The target was a bacterial DUF4911 domain-containing protein: MPINETKIYHIKVIRNDISYLRWTIESYDGMAVVSTLDPKAALLEIKVAAGCENIFINLIRSLIQHEHIQIDLGCNIL

The starting binder was a nanobody: EVQLVESGGGTVQPGGSLRLSCEVSGTGFIILQLGWDRQAPGKQRELVATIDTDGNTDYADSVKGRFAISRDKDKNTVYLEMNNLKPEDTAVYYCDVFRVPRSTGRAKPSWGQGTQVTVSS

Predicted starting complex, target first:
């Protein structure tokens, strides 16, 4: 059996987009929880429910491609 | 730099099957998701199927139960098995890699050149 676990993503966005991003992500019932780790740097933590990772990534791609929201995932690459 | 090499397209009759392949190569990025998009003439490109690095899949409603996406972790190759093909599946199919370049950290999609799938009687 695969191990189900919450996936955690850290993203940076433009500060003005924080409210919209939180609202949009949390509108997907049960998919993810958004916490603001550093509002000045617009650093968000997103805890994605097990099995919802693909749906979450699809949403991120739509936000970048169709809504032109700048999303930086570089803090997950070390 | 990412390189995408698609294959497997062609012409089939309704009810037929095809298997698309895409070999993904290159360095300097991490992959978040692999997939297939399609674009029919006069239509917007649509996401058909995706698979993440853990093997979780998602499908457009129009292809559920007929298409199956899979990957070969050893070769970074993604496949699309298309069964019970219908005329409305006619489109150019694009390999789709959603990646995070190490140089910028900004997630972005990359697409191949596309391979034509035509379903006609």
């Amino acid at each position: 059996m695969p191990i189900n676990e919450t996936k955690i993503y850290h993203i940076k966005v433009i500060r003005n987009d924080i409210s919209y991003l939180r609202w949009t992500i949390e509108s997907y019932d049960g998919m993810a929880v958004v916490s603001t780790l550093d509002p000045k740097a617009a650093l968000l933590e997103i805890k994605v429910a097990a099995g919802c990772e693909n749906i979450f990534i699809n949403l991120i791609r739509s936000l970048i491609q169709h809504e032109h929201i700048q999303i930086d995932l570089g803090c997950n690459i070390l | 730099e990412v390189q995408l090499v698609e294959s497997g397209g062609g012409t089939v009759q309704p009810g037929g099957s095809l298997r698309l392949s895409c070999e993904v190569s290159g360095t300097g990025f991490i992959i978040l998701q692999l997939g297939w998009d399609r674009q029919a003439p006069g239509k917007q490109r649509e996401l058909v199927a995706t698979i993440d690095t853990d093997g979780n899949t998602d499908y457009a409603d129009s292809v559920k139960g007929r298409f199956a996406i899979s990957r070969d972790k050893d070769k970074n190759t993604v496949y699309l098995e298309m069964n019970n093909l219908k005329p409305e599946d006619t489109a150019v199919y694009y390999c789709d890699v959603f990646r995070v370049p190490r140089s910028t950290g900004r997630a972005k999609p990359s697409w191949g050149q596309g391979t034509q799938v035509t379903v006609s009687s």

The site centered on a target helix presenting N54, N58 and R61 alongside the nonpolar I57, I60 and I64, with a nearby loop carrying L73 and I77. The nanobody's CDR1 and CDR2 lay mostly against the end near N54, while CDR3 spanned helix and loop. Residues are numbered sequentially along each chain, not by an antibody scheme. All structures and outcomes here are predictions, with no measured affinities behind them.

## Position 107

A to M at position 107 lengthened a CDR3 residue that only grazed target I64, I71 and L73. The edit was predicted to be helpful, and this variant became the working design. Methionine packed against I71 and L73 and made a backbone hydrogen bond to I71, while binder R106 gained a salt bridge to target D72. The flexible side chain probably filled nonpolar space that alanine left empty.

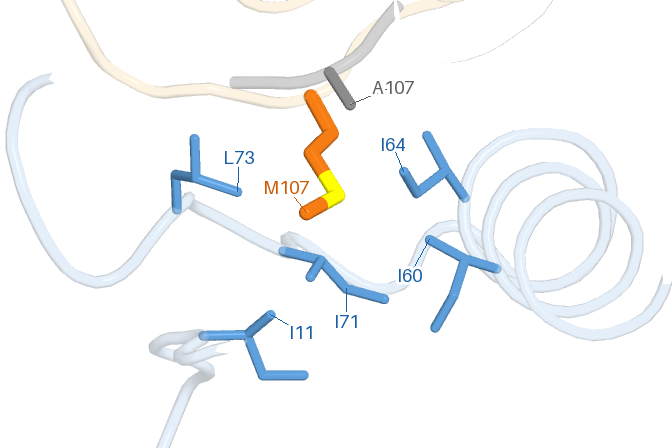
A to M at position 107 near target I64, I71 and L73, with the old side chain gray, the new one orange and target residues blue. The close-ups each come from a single predicted structure, whose polar contacts are dashed; the text goes by what most predictions agree on, which may be fewer bonds.

## Position 107 again

M to H at position 107 replaced the methionine lying against target I71 and L73. The predicted effect was strongly negative, with no reliable binding arrangement. A rigid, polar ring may suit these oily surroundings poorly.

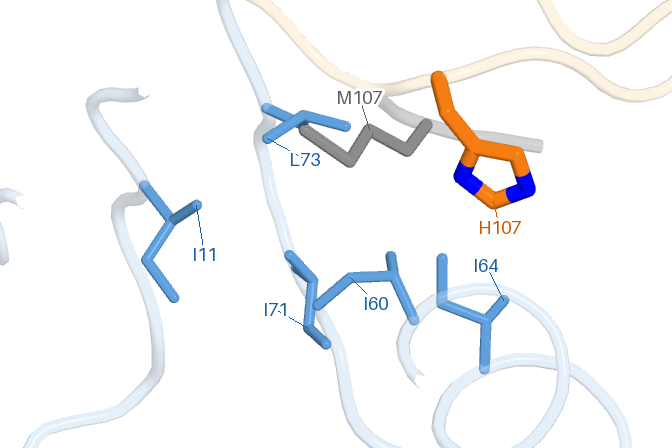
M to H at position 107, near target I64, I71 and L73.

## Position 54

D to E at position 54 extended a CDR2 acid paired with target K7. This was predicted to be harmless but no gain, and was not kept. Glutamate made the same salt bridge.

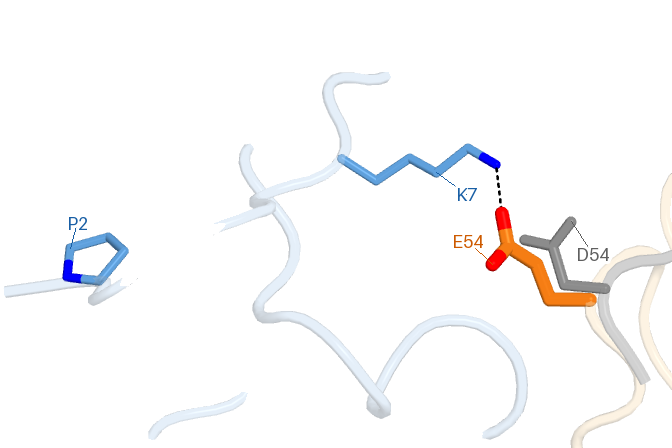
D to E at position 54, near target P2 and K7.

## Position 98

F to Y at position 98 added a hydroxyl to the CDR3 ring resting on target I57, I60, R61 and I64. The calculation strongly disfavored it and could not place the binder with confidence. The hydroxyl probably had no room, or no partner, among the isoleucines.

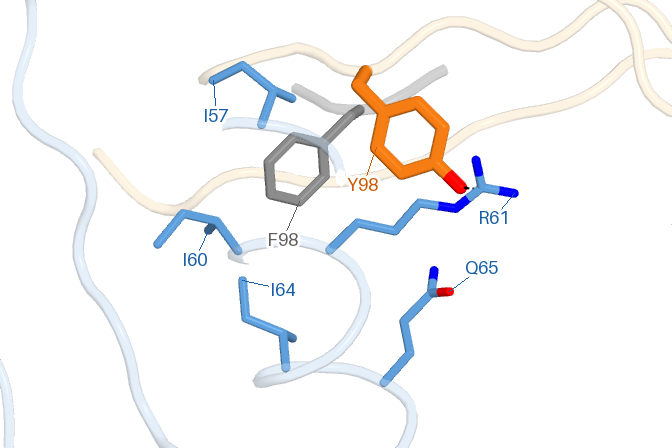
F to Y at position 98, near target I57, I60, R61 and I64.

## Positions 56, 57 and 105

This variant combined N to Y at position 56, T to L at position 57 and G to F at position 105. The two CDR2 residues had skimmed target N54, and the CDR3 glycine had a backbone hydrogen bond to target L73. The predicted effect was neutral, leaving the working design unchanged. Tyrosine reached target G51, and phenylalanine kept the backbone bond while touching L73 and N76, but the added contact brought no net benefit.

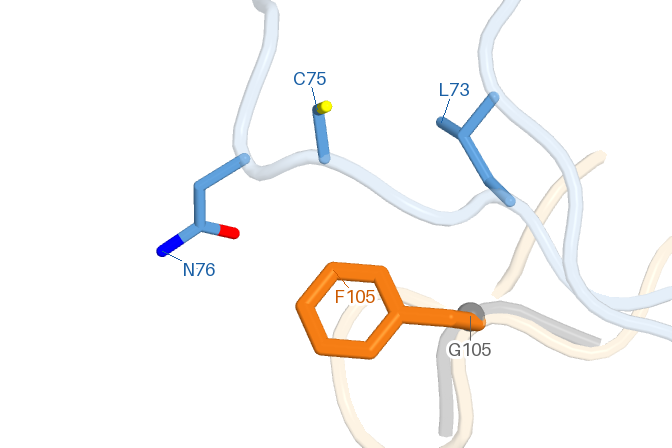
G to F at position 105, near target L73, C75 and N76.

## Position 56

N to P at position 56 altered a residue in marginal contact with target E53 and N54. It was predicted to be harmless, though not retained. Proline stayed peripheral, and target N54 traded a hydrogen bond with binder Q33 for one with binder D52.

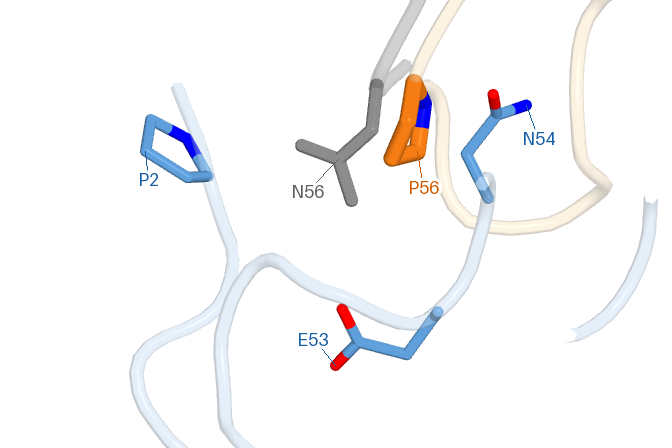
N to P at position 56, near target E53 and N54.

## Position 105

G to V at position 105 changed the glycine whose backbone bonded to target L73. This was predicted to be very harmful, and no dependable complex emerged. Since phenylalanine had been tolerated here alongside other edits, valine's branching next to the backbone is a likelier cause than size.

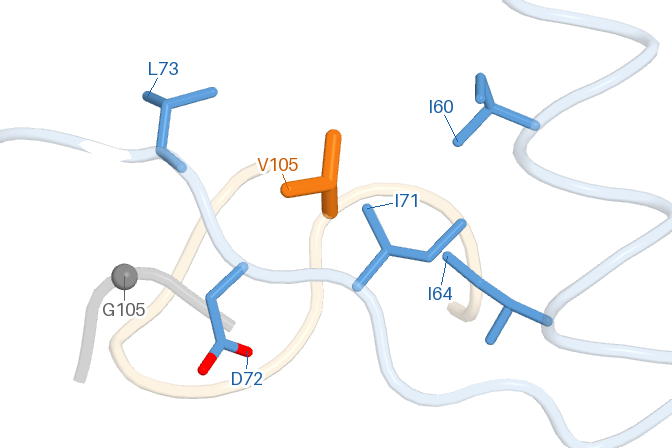
G to V at position 105, overlaid on the earlier design's pose, near target I71, D72 and L73.

## Position 96

D to S at position 96 removed a CDR3 acid that formed a salt bridge with target R61. The calculation favored the edit, and it entered the working design. Serine hardly reached R61, and binder Q33 lost its hydrogen bond to that arginine, so the contacts did not explain the gain. Burying the acid may have cost more than its salt bridge repaid.

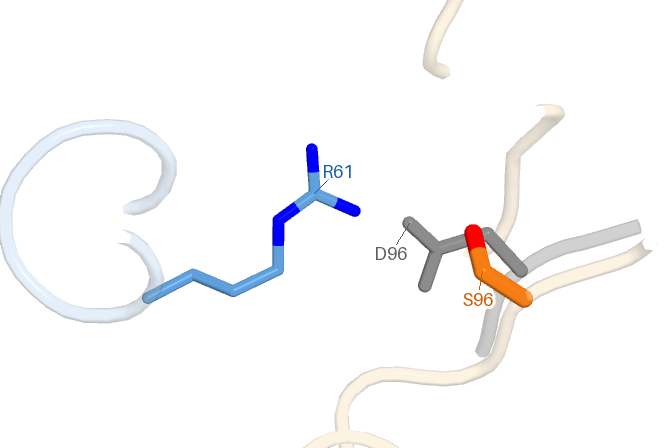
D to S at position 96, near target R61.

## Positions 33, 57 and 107

Q to L at position 33 came with T to F at position 57 and M to T at position 107. The CDR1 glutamine had hydrogen-bonded to target N54 and N58, the threonine had brushed N54, and the methionine had packed against I71 and L73. The predicted effect was severely negative, leaving no trustworthy pose. Losing either the amide or the methionine could have mattered, but no edit could be singled out.

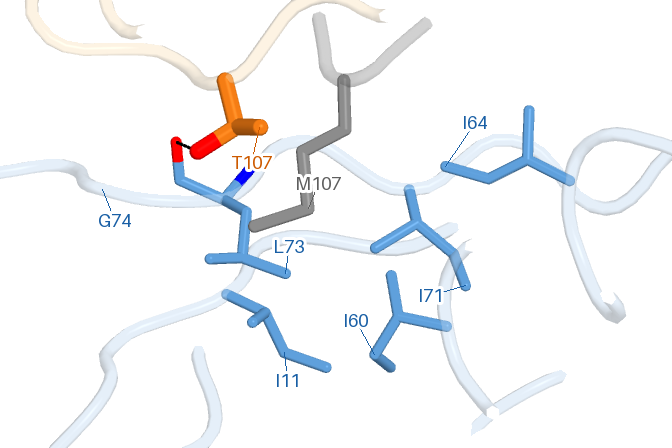
M to T at position 107, near target I64, I71 and L73.

## Position 56 again

N to L at position 56 replaced the asparagine at the fringe of target N54. The calculation was indifferent, so asparagine stayed. Leucine packed against N54 and bonded to it through the backbone, while binder D54 lost its salt bridge to target K7, perhaps an even trade.

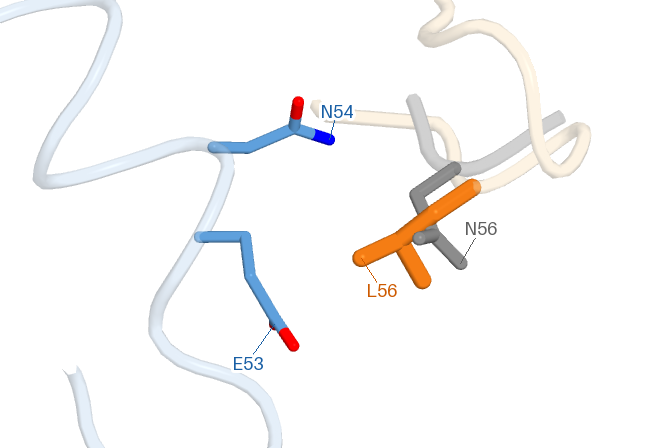
N to L at position 56, near target E53 and N54.

## Position 98 again

F to V at position 98 shrank the side chain covering target I57, I60, R61 and I64. It was predicted to be harmful. Valine still touched I57 and R61 but lost I60 and I64. Together with the tyrosine result, this suggested a need for a large, wholly nonpolar group.

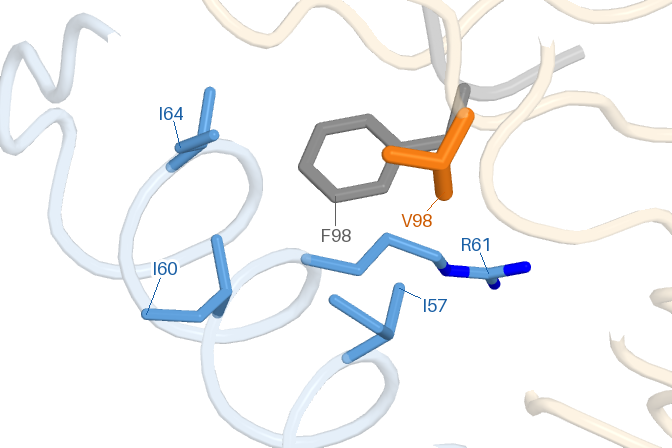
F to V at position 98, near target I57, I60, R61 and I64.

## Positions 54, 102 and 107

Here D to E at position 54 joined R to V at position 102 and M to W at position 107. The old residues had, respectively, paired with target K7, grazed L78, and packed against I71 and L73. The calculation disfavored the combination. Tryptophan reached target Y9, I11, I57 and I60, but both it and binder V100 lost hold of L73. The new valine made no lasting contact, and the glutamate sat near the like charge of target E53. Any of these changes could have contributed.

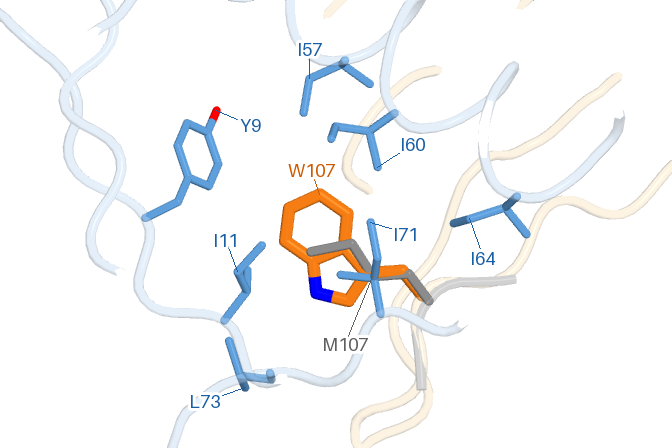
M to W at position 107, near target Y9, I11, I60, I71 and L73.

## Position 57

T to L at position 57, now alone, changed a residue that lightly touched target N54. The predicted effect was negligible, and threonine remained. Leucine made equally little contact, suggesting this side chain contributed little.

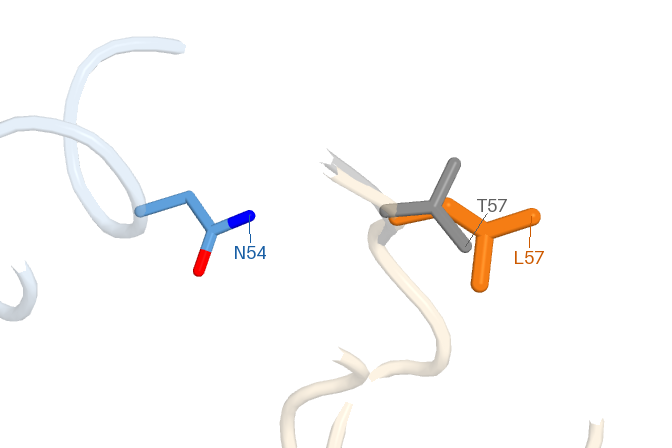
T to L at position 57, near target N54.

## Position 33

Q to N at position 33 shortened the amide that bonded to target N54 and N58 and leaned on I57. The predicted effect was positive, giving a new working design. Asparagine preserved those contacts, while binder T50 gained a hydrogen bond to N58 and binder D52 packed against N54. The shorter side chain may have let CDR2 settle closer.

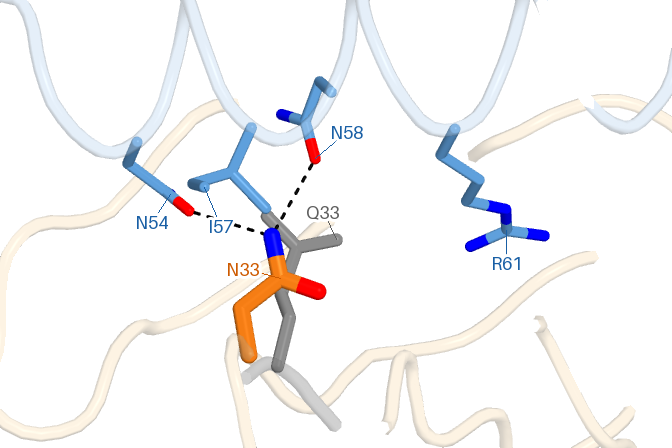
Q to N at position 33, near target N54, I57 and N58.

## Position 34

L to N at position 34 changed a CDR1 residue with no persistent target contact. It was predicted to be harmless, without improving matters, and was dropped. Asparagine also stayed clear of the target, although binder R102 gained a hydrogen bond to the backbone of target L78.

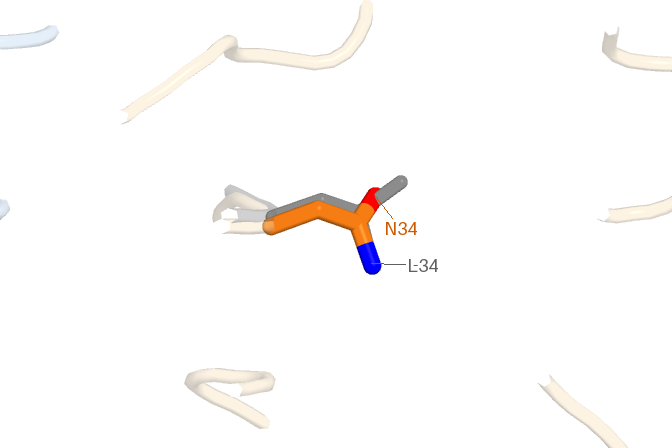
L to N at position 34, with no target residue close enough to draw.

## Positions 54, 58 and 109

D to N at position 54 was combined with D to H at position 58 and P to I at position 109. By then binder D54 had no stable target contact, binder D58 bonded to target N58, and the CDR3 proline rested on R61. The set was predicted to be helpful, and all three edits were carried forward.

Isoleucine covered target R61, I64 and Q65, and binder M107 also reached I64. The new asparagine stayed clear of the target, histidine made only glancing contact, and the backbone of binder T57 replaced binder N33 in bonding to target N54. Better burial of I64 is a plausible explanation, but removing the acids could also have helped.

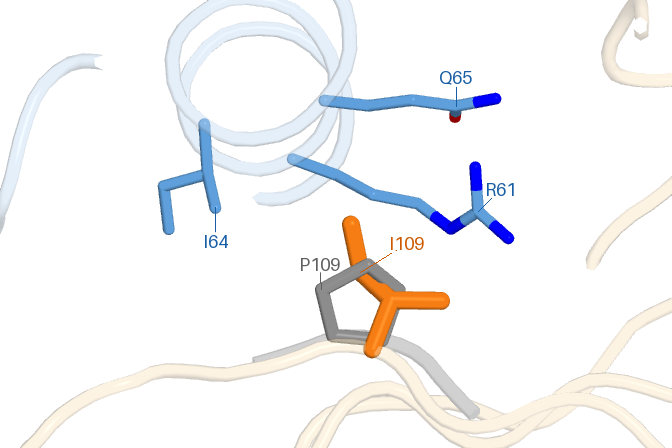
P to I at position 109, near target R61, I64 and Q65.

## Position 109

I to W at position 109 enlarged the residue spanning target R61, I64 and Q65. The calculation heavily disfavored it. Of those partners, tryptophan kept only R61. Binder M107 lost I64, and binder S96 lost a hydrogen bond it had by then formed with R61. The bulky ring probably disturbed CDR3's fit along the helix.

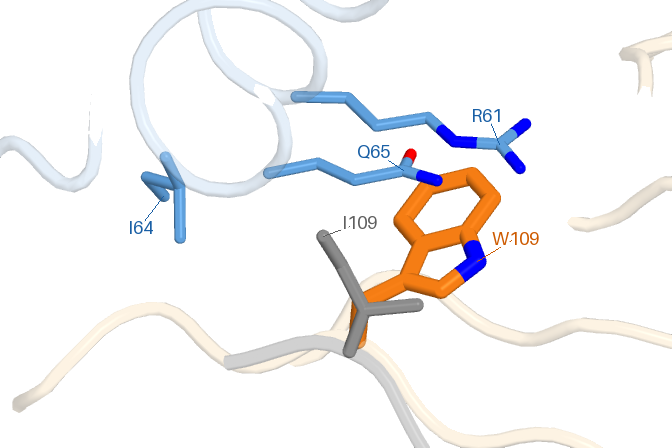
I to W at position 109, near target R61, I64 and Q65.

## Position 100

V to N at position 100 made a CDR3 residue touching target L73 polar. The predicted effect was negative. Asparagine still met L73, but an amide is probably a poorer partner for leucine, which cannot replace the hydrogen bonds it gives up with water.

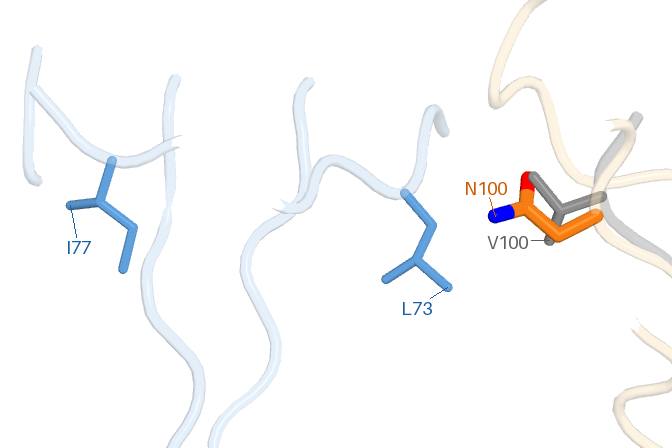
V to N at position 100, near target L73 and I77.

## The resulting design

The best design came from the variant at positions 54, 58 and 109, and also carried N33, S96 and M107. The calculation strongly favored it over the start and modelled its interface with confidence.

Its sequence was: EVQLVESGGGTVQPGGSLRLSCEVSGTGFIILNLGWDRQAPGKQRELVATIDTNGNTHYADSVKGRFAISRDKDKNTVYLEMNNLKPEDTAVYYCSVFRVPRSTGRMKISWGQGTQVTVSS

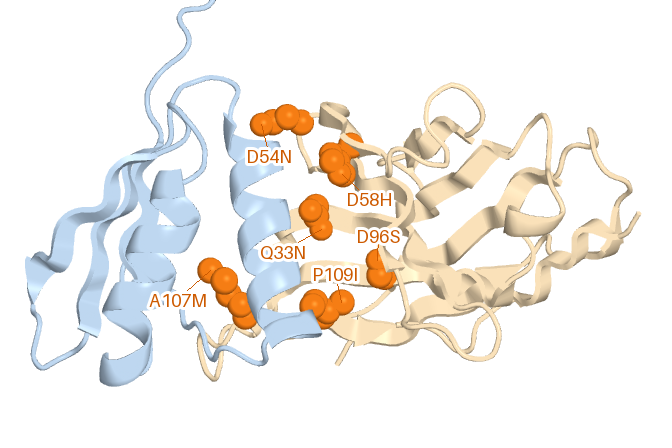
The final complex, with the target pale blue, the binder pale orange and side chains that differ from the start as orange spheres.

## What this target wants

The predictions favored well-fitted nonpolar CDR3 side chains over target I57, I60, I64, I71 and L73: phenylalanine at binder position 98, methionine at 107, valine at 100 and, as part of a combined change, isoleucine at 109. Backbone hydrogen bonds from positions 105 and 107 held the target loop, supported by binder R106 pairing with target D72.

Along the polar side of the helix, they favored short, neutral side chains: asparagine at binder position 33 for target N58, and serine at 96 for target R61, which still had an acidic partner in framework D37 in the final model. Binder positions 34, 56 and 57 tolerated the single edits tried but offered no gain.

The predictions argued against polar groups at 98, 100 or 107, a small residue at 98, valine at 105 and tryptophan at 109. Extra bulk or extra contacts alone did not ensure a better predicted interface.